Biochemist: The target is ferredoxin from Methanococcus maripaludis, and the binder is an antibody Fv.

The target sequence: MTVEIIVDKEKCTGCGKCYDKCPKGPRIYKKDKDGKYYAFDVSDCHNCKICVAACPVGAIQVNLKRHILEKQVHKLKEKFQ

The starting design: VH: QVQLQESGPGLVKPSETLSLTCTVSGFSDDYYNIHWVRQAPGKGLEWLGVIFSDGYADYNTPFTSRLTISVDTSKNQFSLKLSSVTAADTAVYYCARFGHSESNHWGQGTLVTVSS VL: EIVLTQSPDFQSVTPKEKVTITCRASQSVIYNLHWYQQKPDQSPKLLIKHASTLESGIPSRFSGSGSGTDFTLTINSLEAEDAATYYCQQDYNYPLTFGQGTKLEIK

The predicted pose of the binder on its target:
Amino acid sequence: MTVEIIVDKEKCTGCGKCYDKCPKGPRIYKKDKDGKYYAFDVSDCHNCKICVAACPVGAIQVNLKRHILEKQVHKLKEKFQ
Amino acid sequence: QVQLQESGPGLVKPSETLSLTCTVSGFSDDYYNIHWVRQAPGKGLEWLGVIFSDGYADYNTPFTSRLTISVDTSKNQFSLKLSSVTAADTAVYYCARFGHSESNHWGQGTLVTVSS
Amino acid sequence: EIVLTQSPDFQSVTPKEKVTITCRASQSVIYNLHWYQQKPDQSPKLLIKHASTLESGIPSRFSGSGSGTDFTLTINSLEAEDAATYYCQQDYNYPLTFGQGTKLEIK
């Protein structure tokens, strides 16, 4: 499984709450040349979603992506019940 | 409202472990960071590392083998331990909270002298 | 590691004059560059965050500019209370680093 963090640059105001409130914020978030935050490295993210709740404009999505093989195995198990 | 205060022995012998505590109060959230910064007499500021309230820590590269930063959230205390100290470790040690959206807060600092 | 180099190391300045302090980063920090003031026997005090944003409670005679690798702190009419050491600091990448400091004295 992998974590994906998407920051909507059109919504982002550059306030920095995602950086401040995340336990790993300085390792995950950077401020870009337009003054907006983005996730540059998600490897330390543990899917707590504190940044989603902290963003005042709702610009952040944190998705947990499952490996596609796991989804296929789950569907097969449902059929054989 | 936010307060940080460093405490610990002011004198440490060479080769021993420097041990400091940062006691914090007035934080309004459950997730925060505490940085340790030191300043040798007459010199500039040197970042040592950071710890978050969940225990995640990161260290400045020269200190990775000697430095441990830890937290006891039940006591609102953050600890710094620096092993194998020399005279080069004599400094004022600060704990601080940094933020992009929040105000920065620094402790008053505590001088630690490494001397035999 | 991102090295921050300030200029000058020391400056003796007449009150009411304009003071300029520069900070050069060894690699781009975009806007993640902050300025601190430190008076003797005191903790550092944040003046400017993100290159140009004045911290609440800081007099308007202080200003900051720049982006990328070249940054400037300006004091537009120096007052006696501005005698201090000034540091730039970056938080673009770990480790966080400070410039070596610029000491201002009043003539």

How does this design sit on the target?

Structural biologist: All the structures and binding effects here are computed predictions, not measurements. Numbering runs sequentially along each chain; H: and L: mark the antibody's heavy and light chains, and target residues have no prefix.

In CDR-H3, H:H100 lies against Y19 and Y37, and the loop hydrogen-bonds to D20 on a target helix. Neighbouring K21 forms salt bridges with H:D29 and H:E102. Aromatic residues, including H:Y31, H:F52 and L:Y94, gather around P23 and P26, while the light chain also reaches K30, K31 and K33.

Biochemist: What does the first round, L:L96F in CDR-L3, do?

Structural biologist: Predicted affinity is much higher, and this becomes the working design. The leucine has no consistent contact with the target, whereas phenylalanine reaches P26. An aromatic face is a good partner for a proline ring, which probably explains the gain.

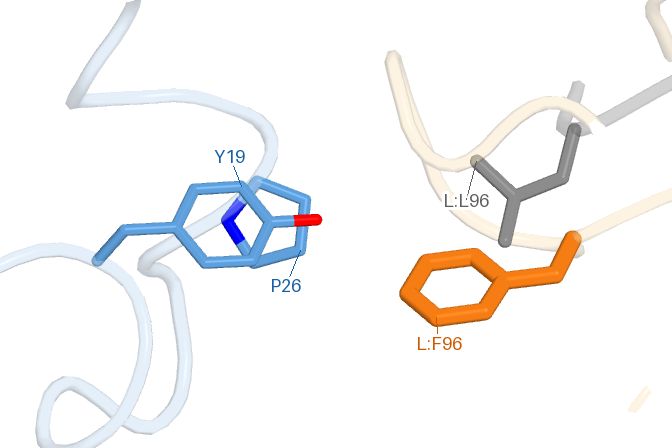
L:L96F near target Y19 and P26, with the old side chain in gray, the new one in orange and target residues in blue. Only one of the repeated predictions is pictured each time, with dashes for its possible hydrogen bonds; the text follows the consensus of the predictions, so the two can differ.

Biochemist: What about L:Y31T in CDR-L1?

Structural biologist: It is a far poorer predicted binder, so tyrosine stays. Its ring rests against D32 and K33, which the short threonine may be unable to reach. The variant cannot be placed reliably on the target, so its contacts are unknown.

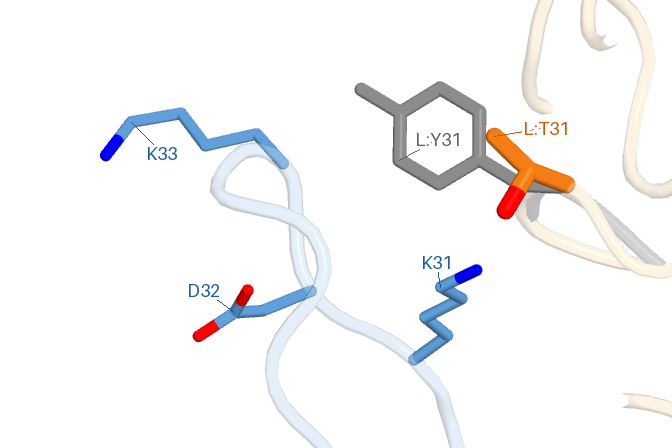
L:Y31T laid onto the earlier design's pose, with target K31, D32 and K33.

Biochemist: And H:Y56K in CDR-H2?

Structural biologist: That mutation is predicted to be severely damaging and is dropped. Tyrosine lies against P23 and hydrogen-bonds to K24. No dependable binding arrangement emerges for the variant, but exchanging a ring for a positive charge beside a target lysine is plausibly unfavorable.

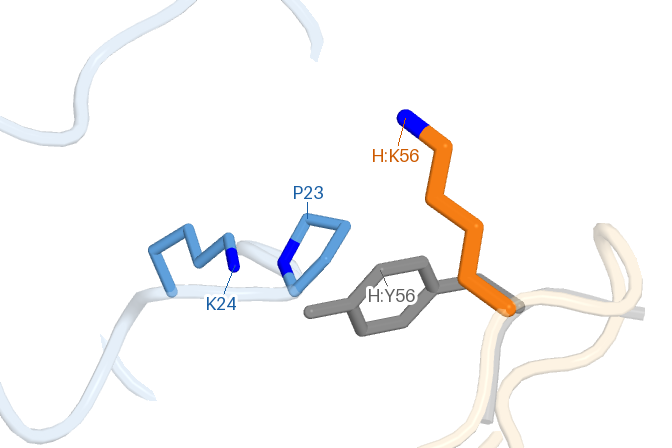
H:Y56K superimposed on the earlier design's pose, beside target P23 and K24.

Biochemist: How does L:N93Y in CDR-L3 fare?

Structural biologist: It underperforms badly in silico, so asparagine remains. That residue only grazes P26 and R27, and the variant's placement is uncertain. The contacts do not explain a loss this large.

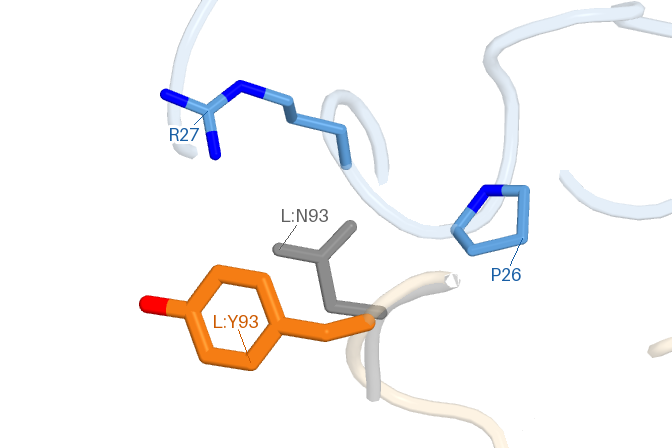
L:N93Y laid onto the earlier design's pose, near target P26 and R27.

Biochemist: What happens with L:H50W in CDR-L2 together with L:F96V?

Structural biologist: The pair is far inferior by the score, and neither mutation is kept. In the working design, L:H50 leans on K31 and L:F96 on P26. Valine may fall short of the proline, as leucine does, and tryptophan may be too bulky. There is no trustworthy model of this complex, and the two effects cannot be separated.

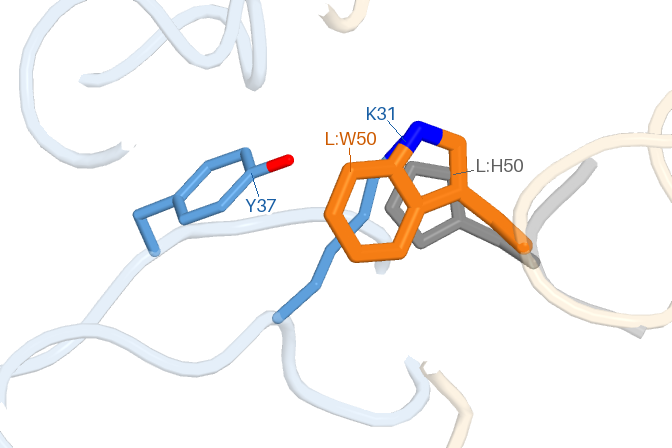
L:H50W overlaid on the earlier design's pose, with target K31 and Y37.

Biochemist: And H:Y31R in CDR-H1 combined with H:R97L in CDR-H3?

Structural biologist: Predicted affinity is much lower, so the working design stands. H:Y31 contacts K21 and I50, and its backbone hydrogen-bonds to K21. H:R97 puts a positive charge near that same lysine. Leucine might relieve the repulsion, but the other mutation replaces a ring with a fresh positive charge. The variant has no reliable placement, and neither mutation can be blamed alone.

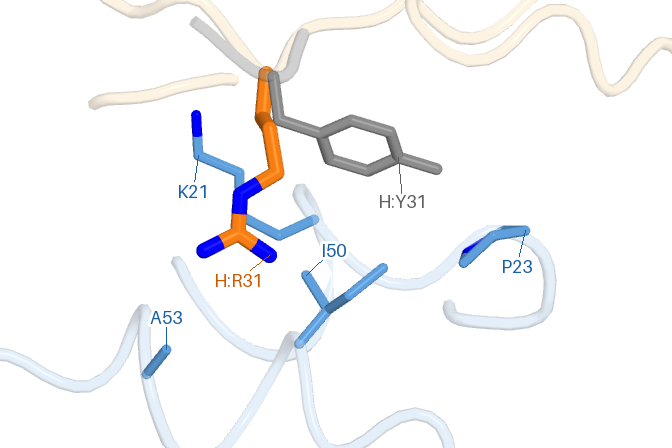
H:Y31R laid onto the earlier design's pose, with target K21, P23, I50 and A53.

Biochemist: What does H:D54Y do in CDR-H2?

Structural biologist: It outperforms the working design in silico and is carried forward alongside L:L96F. The aspartate makes no persistent contact. Tyrosine settles against P23 and I50 and hydrogen-bonds to the backbone of K21. This nonpolar patch probably suits a ring better than a small charged group.

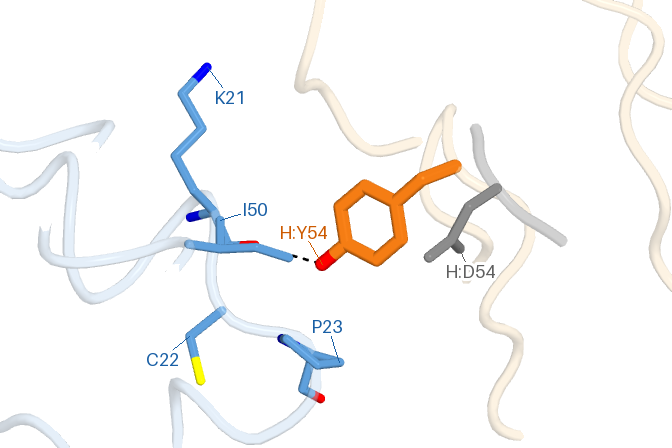
H:D54Y with target K21, C22, P23 and I50.

Biochemist: How about L:Y94L in CDR-L3?

Structural biologist: It is a poorer predicted binder and is set aside. Both side chains touch P26, though the flat ring may fit it better. Elsewhere, H:E102 gains a salt bridge with K21 while L:H50 loses contact with K31, so the cost may not be purely local.

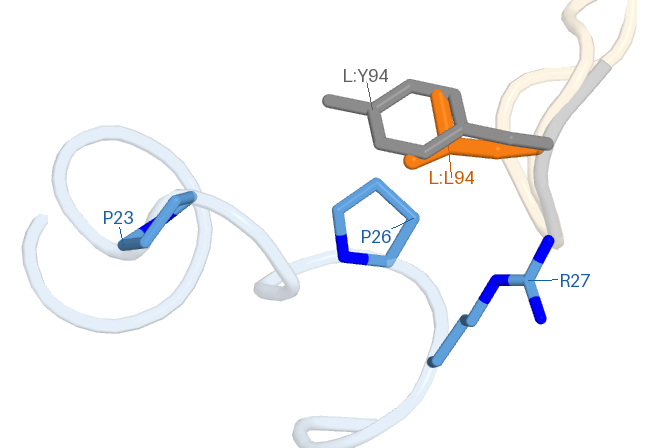
L:Y94L beside target P23, P26 and R27.

Biochemist: What comes of L:I30W in CDR-L1?

Structural biologist: It is predicted to be strongly damaging, so isoleucine stays for this round. Isoleucine brushes K30, Y38 and F40, whereas tryptophan rests on Y38. R27 also gains a salt bridge with H:D58 and a contact with L:Y94. These added contacts leave the loss unexplained.

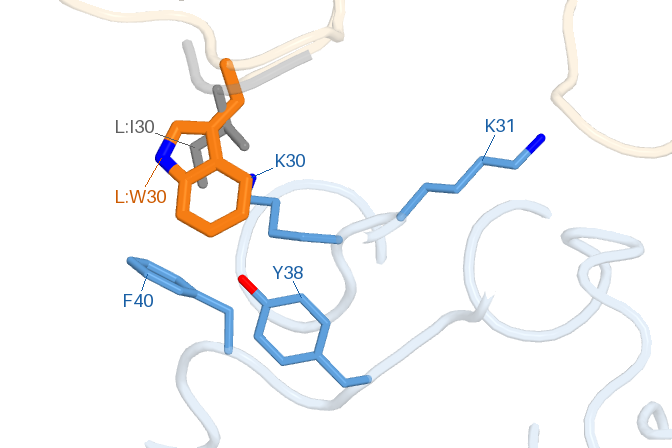
L:I30W with target K30, K31, Y38 and F40.

Biochemist: Suppose H:H100R in CDR-H3 comes with L:N32Y in CDR-L1?

Structural biologist: That variant is far inferior by the score and is not retained. Histidine lies against Y19 and Y37, hydrogen-bonding to Y37 and, through its backbone, to D20. Arginine leaves Y37, bonds to the backbone of Y19, D20, C22 and P23, and reaches P26. L:N32 only skims Y19 and K30, while its tyrosine replacement meets Y19 and P26 and bonds to the backbone of Y29.

The light chain gains other contacts too, but H:F52 loses K21, and H:S101 loses G16 and K17. The rearranged interface may fit less well, though either mutation could be responsible.

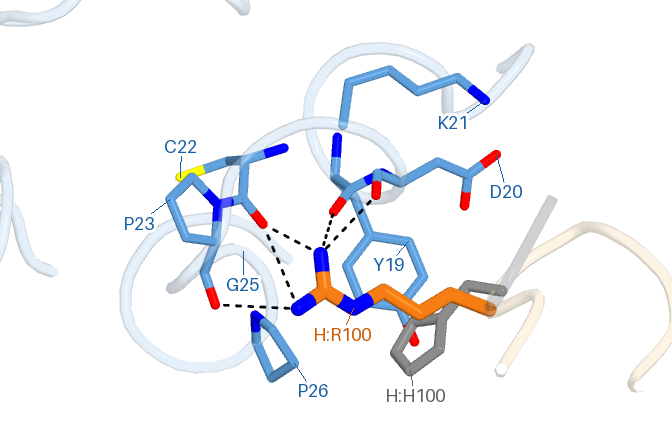
H:H100R with the old binder laid onto the new pose, showing target Y19, D20, C22, P23 and P26.

Biochemist: Back in CDR-H2, what about H:Y54F?

Structural biologist: It is predicted to be tolerated, with essentially no change, and the working design keeps tyrosine. Phenylalanine still covers P23 but lacks the I50 contact and the hydrogen bond to K21. That suggests the ring against P23 supplies most of the benefit here.

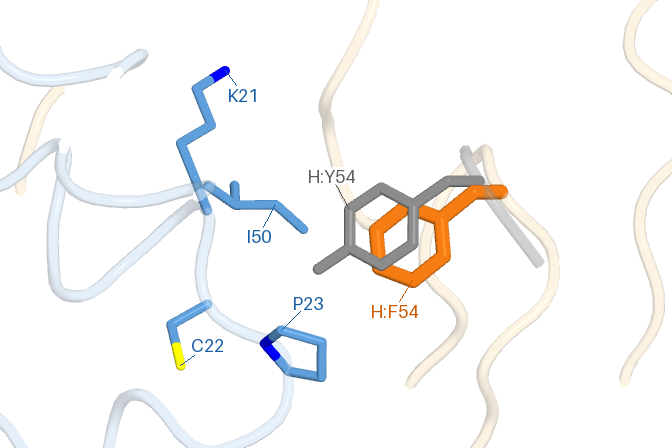
H:Y54F near target K21, C22, P23 and I50.

Biochemist: And the neighbouring mutations L:I30V and L:Y31G?

Structural biologist: Together they give much lower predicted affinity, and both are discarded. The faint contacts of L:I30 disappear, as does that of L:Y31 with K33, and neither replacement holds onto the target. L:H50 also loses K31. Removal of the tyrosine is a plausible cause given L:Y31T, but this pair does not isolate it.

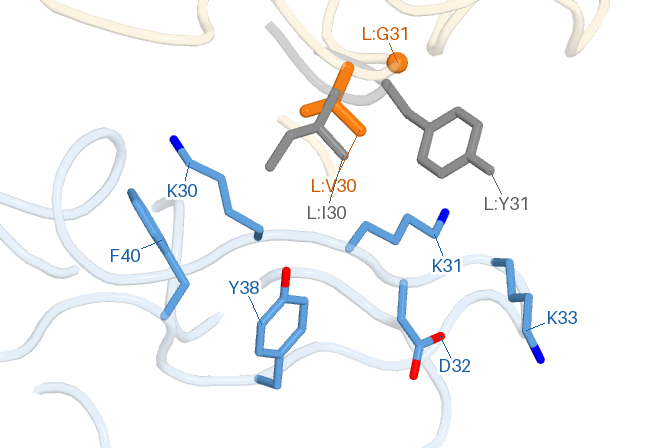
L:I30V and L:Y31G with target K30, K31, K33, Y38 and F40.

Biochemist: What does H:S101R do in CDR-H3?

Structural biologist: It underperforms heavily in silico and is dropped. Serine nestles against G16 and K17, makes a backbone-to-backbone hydrogen bond with C15, and bonds to D20 through both backbone and side chain. Arginine instead touches C15 and bonds to the backbone of G14, bringing its charge near K31. The light chain's contacts from L:Y31 to K33 and L:H50 to K31 vanish. Both size and charge probably count against it.

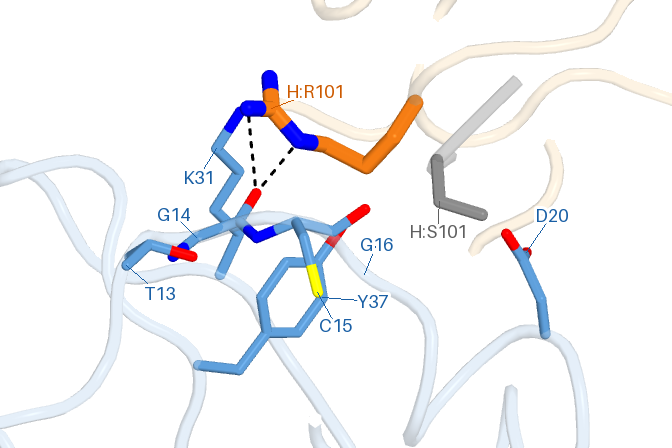
H:S101R among target G14, C15, G16, D20 and K31.

Biochemist: And H:S101N?

Structural biologist: This too is a far poorer predicted binder, so serine remains. Asparagine touches C15 and hydrogen-bonds to its backbone, but gives up G16, K17 and D20. Even a modest, uncharged enlargement seems to disturb the fit.

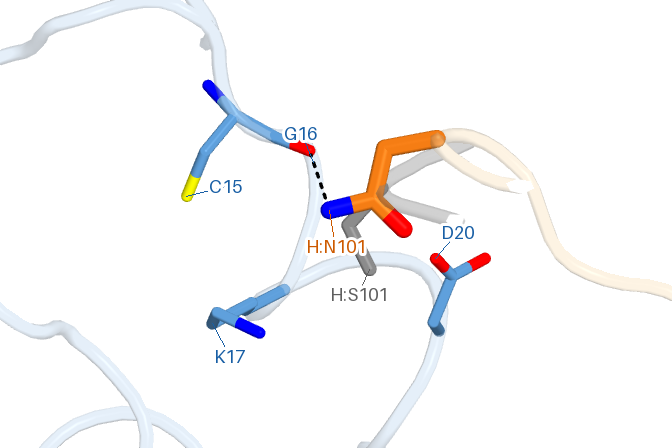
H:S101N with target C15, G16, K17 and D20.

Biochemist: What about H:S101I?

Structural biologist: Predicted affinity is again much lower, and the working design is unchanged. Isoleucine touches C15 and K17 but makes none of serine's hydrogen bonds. L:N93 gains a contact with R27, while L:Y31 loses K33. The branched side chain may hold the loop's backbone away from its partners.

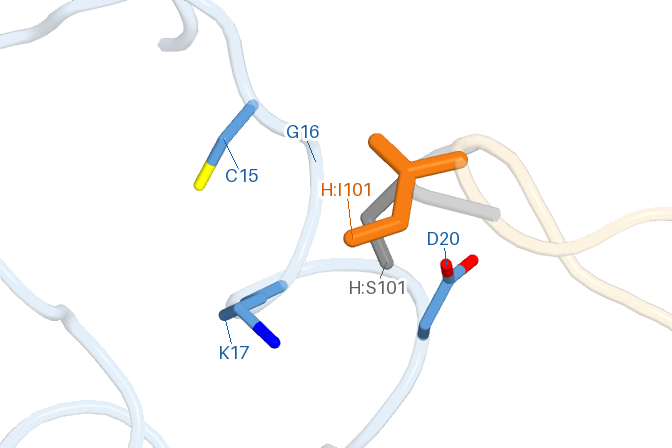
H:S101I beside target C15, G16, K17 and D20.

Biochemist: How does L:I30Y compare with the working design?

Structural biologist: By the score it is far inferior, and it is not adopted. Tyrosine exchanges isoleucine's glancing contacts for a seat against F40, and L:Y31 comes off K33. Taken with the tryptophan result, this suggests that large rings fit poorly here.

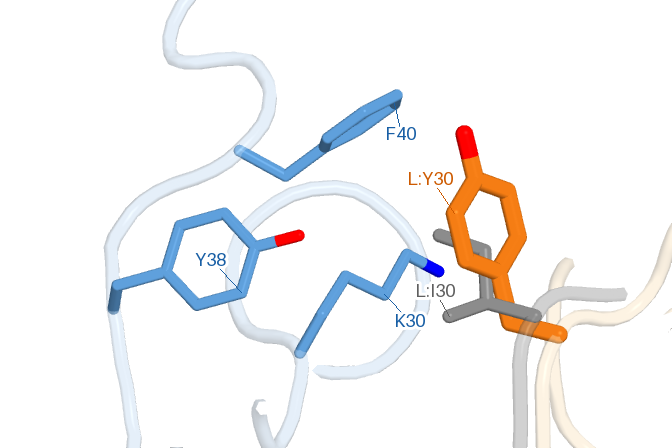
L:I30Y with target K30, Y38 and F40.

Biochemist: What happens when H:S101A is paired with L:I30L?

Structural biologist: The pair is predicted to be advantageous, and both mutations enter the working design. Alanine loses serine's side-chain bond to D20 but keeps the backbone bonds to C15 and D20 and the close fit against G16 and K17. Leucine rests on K30, which isoleucine only brushes, plausibly using the lysine's nonpolar stem. Neither mutation can be credited alone, but the serine hydroxyl appears dispensable in this combination.

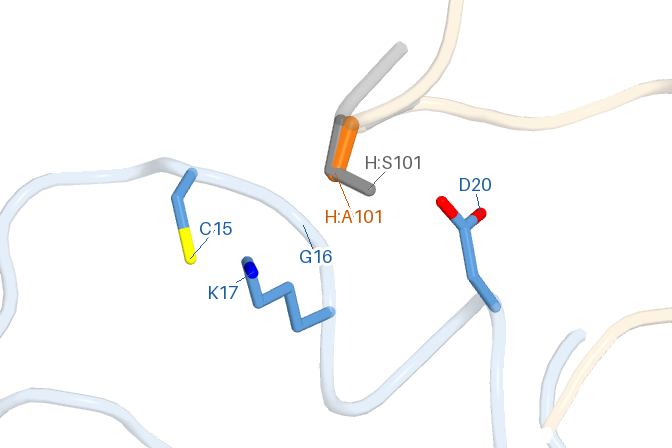
H:S101A near target C15, G16, K17 and D20.

Biochemist: And H:H100Q?

Structural biologist: Predicted affinity is lower, so histidine stays. Glutamine preserves the hydrogen bonds to D20 and Y37 and the contact with Y19, and now presses against G16 and D20, but no longer lies against Y37. Elsewhere, H:N33 gains a bond to the backbone of D20 and L:N93 meets R27, while L:D91 loses its packing against Y19. Histidine's ring may offer Y37 something a hydrogen bond alone cannot replace.

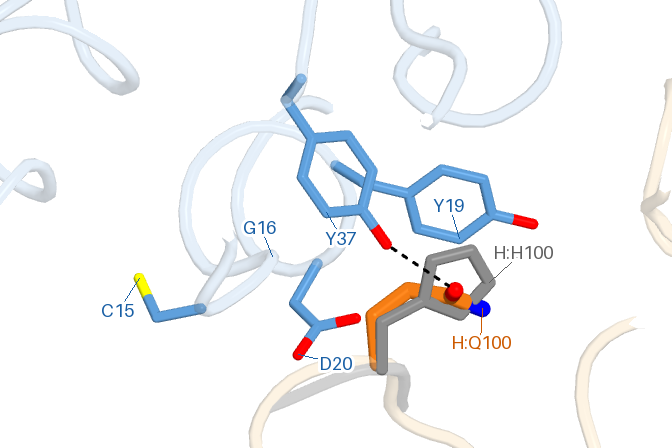
H:H100Q with target G16, Y19, D20 and Y37.

Biochemist: Which design ranks highest overall?

Structural biologist: The one carrying H:D54Y, H:S101A, L:I30L and L:L96F. It is a far better predicted binder than the start, and its interface is modelled with confidence.

Its sequence: VH: QVQLQESGPGLVKPSETLSLTCTVSGFSDDYYNIHWVRQAPGKGLEWLGVIFSYGYADYNTPFTSRLTISVDTSKNQFSLKLSSVTAADTAVYYCARFGHAESNHWGQGTLVTVSS VL: EIVLTQSPDFQSVTPKEKVTITCRASQSVLYNLHWYQQKPDQSPKLLIKHASTLESGIPSRFSGSGSGTDFTLTINSLEAEDAATYYCQQDYNYPFTFGQGTKLEIK

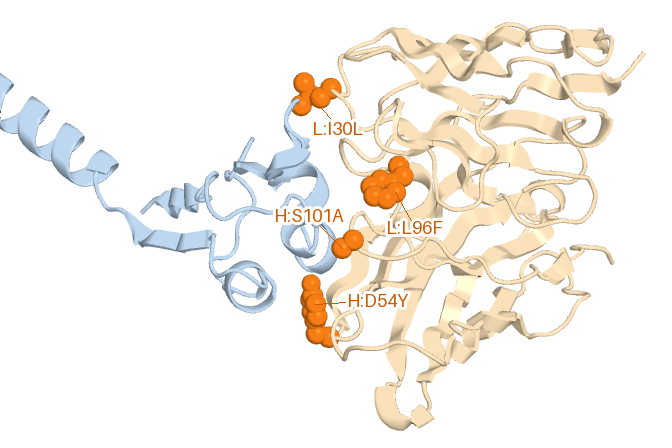
The whole final complex, with the target in pale blue, the binder in pale orange and side chains that differ from the start as orange spheres.

Biochemist: So what does this target want from a binder?

Structural biologist: The predictions favor aromatic rings around its prolines: L:F96 and L:Y94 on P26, and H:F52, H:Y56 and either tyrosine or phenylalanine at H:54 on P23. In CDR-H3, they favor histidine at H:100 against Y19 and Y37, followed by a small residue, alanine or serine, whose backbone can reach C15 and D20.

In the best model, acidic residues meet the target's lysines, with H:D29 and H:E102 at K21 and H:D58 at K24. H:Y31 covers K21 and I50, L:H50 meets K31, L:D91 bonds to Y19, and L:Y92 lies against K30 and F40. Leucine or isoleucine suits L:30. Tyrosine is favored at L:31, although its K33 contact is absent from the final model.

The predictions argue against anything larger than serine at H:101, large rings at L:30, tyrosine at L:93, and new positive charges near the target's lysines. They favor added contacts that leave the existing fit intact, since several variants gain contacts and still have lower predicted affinity.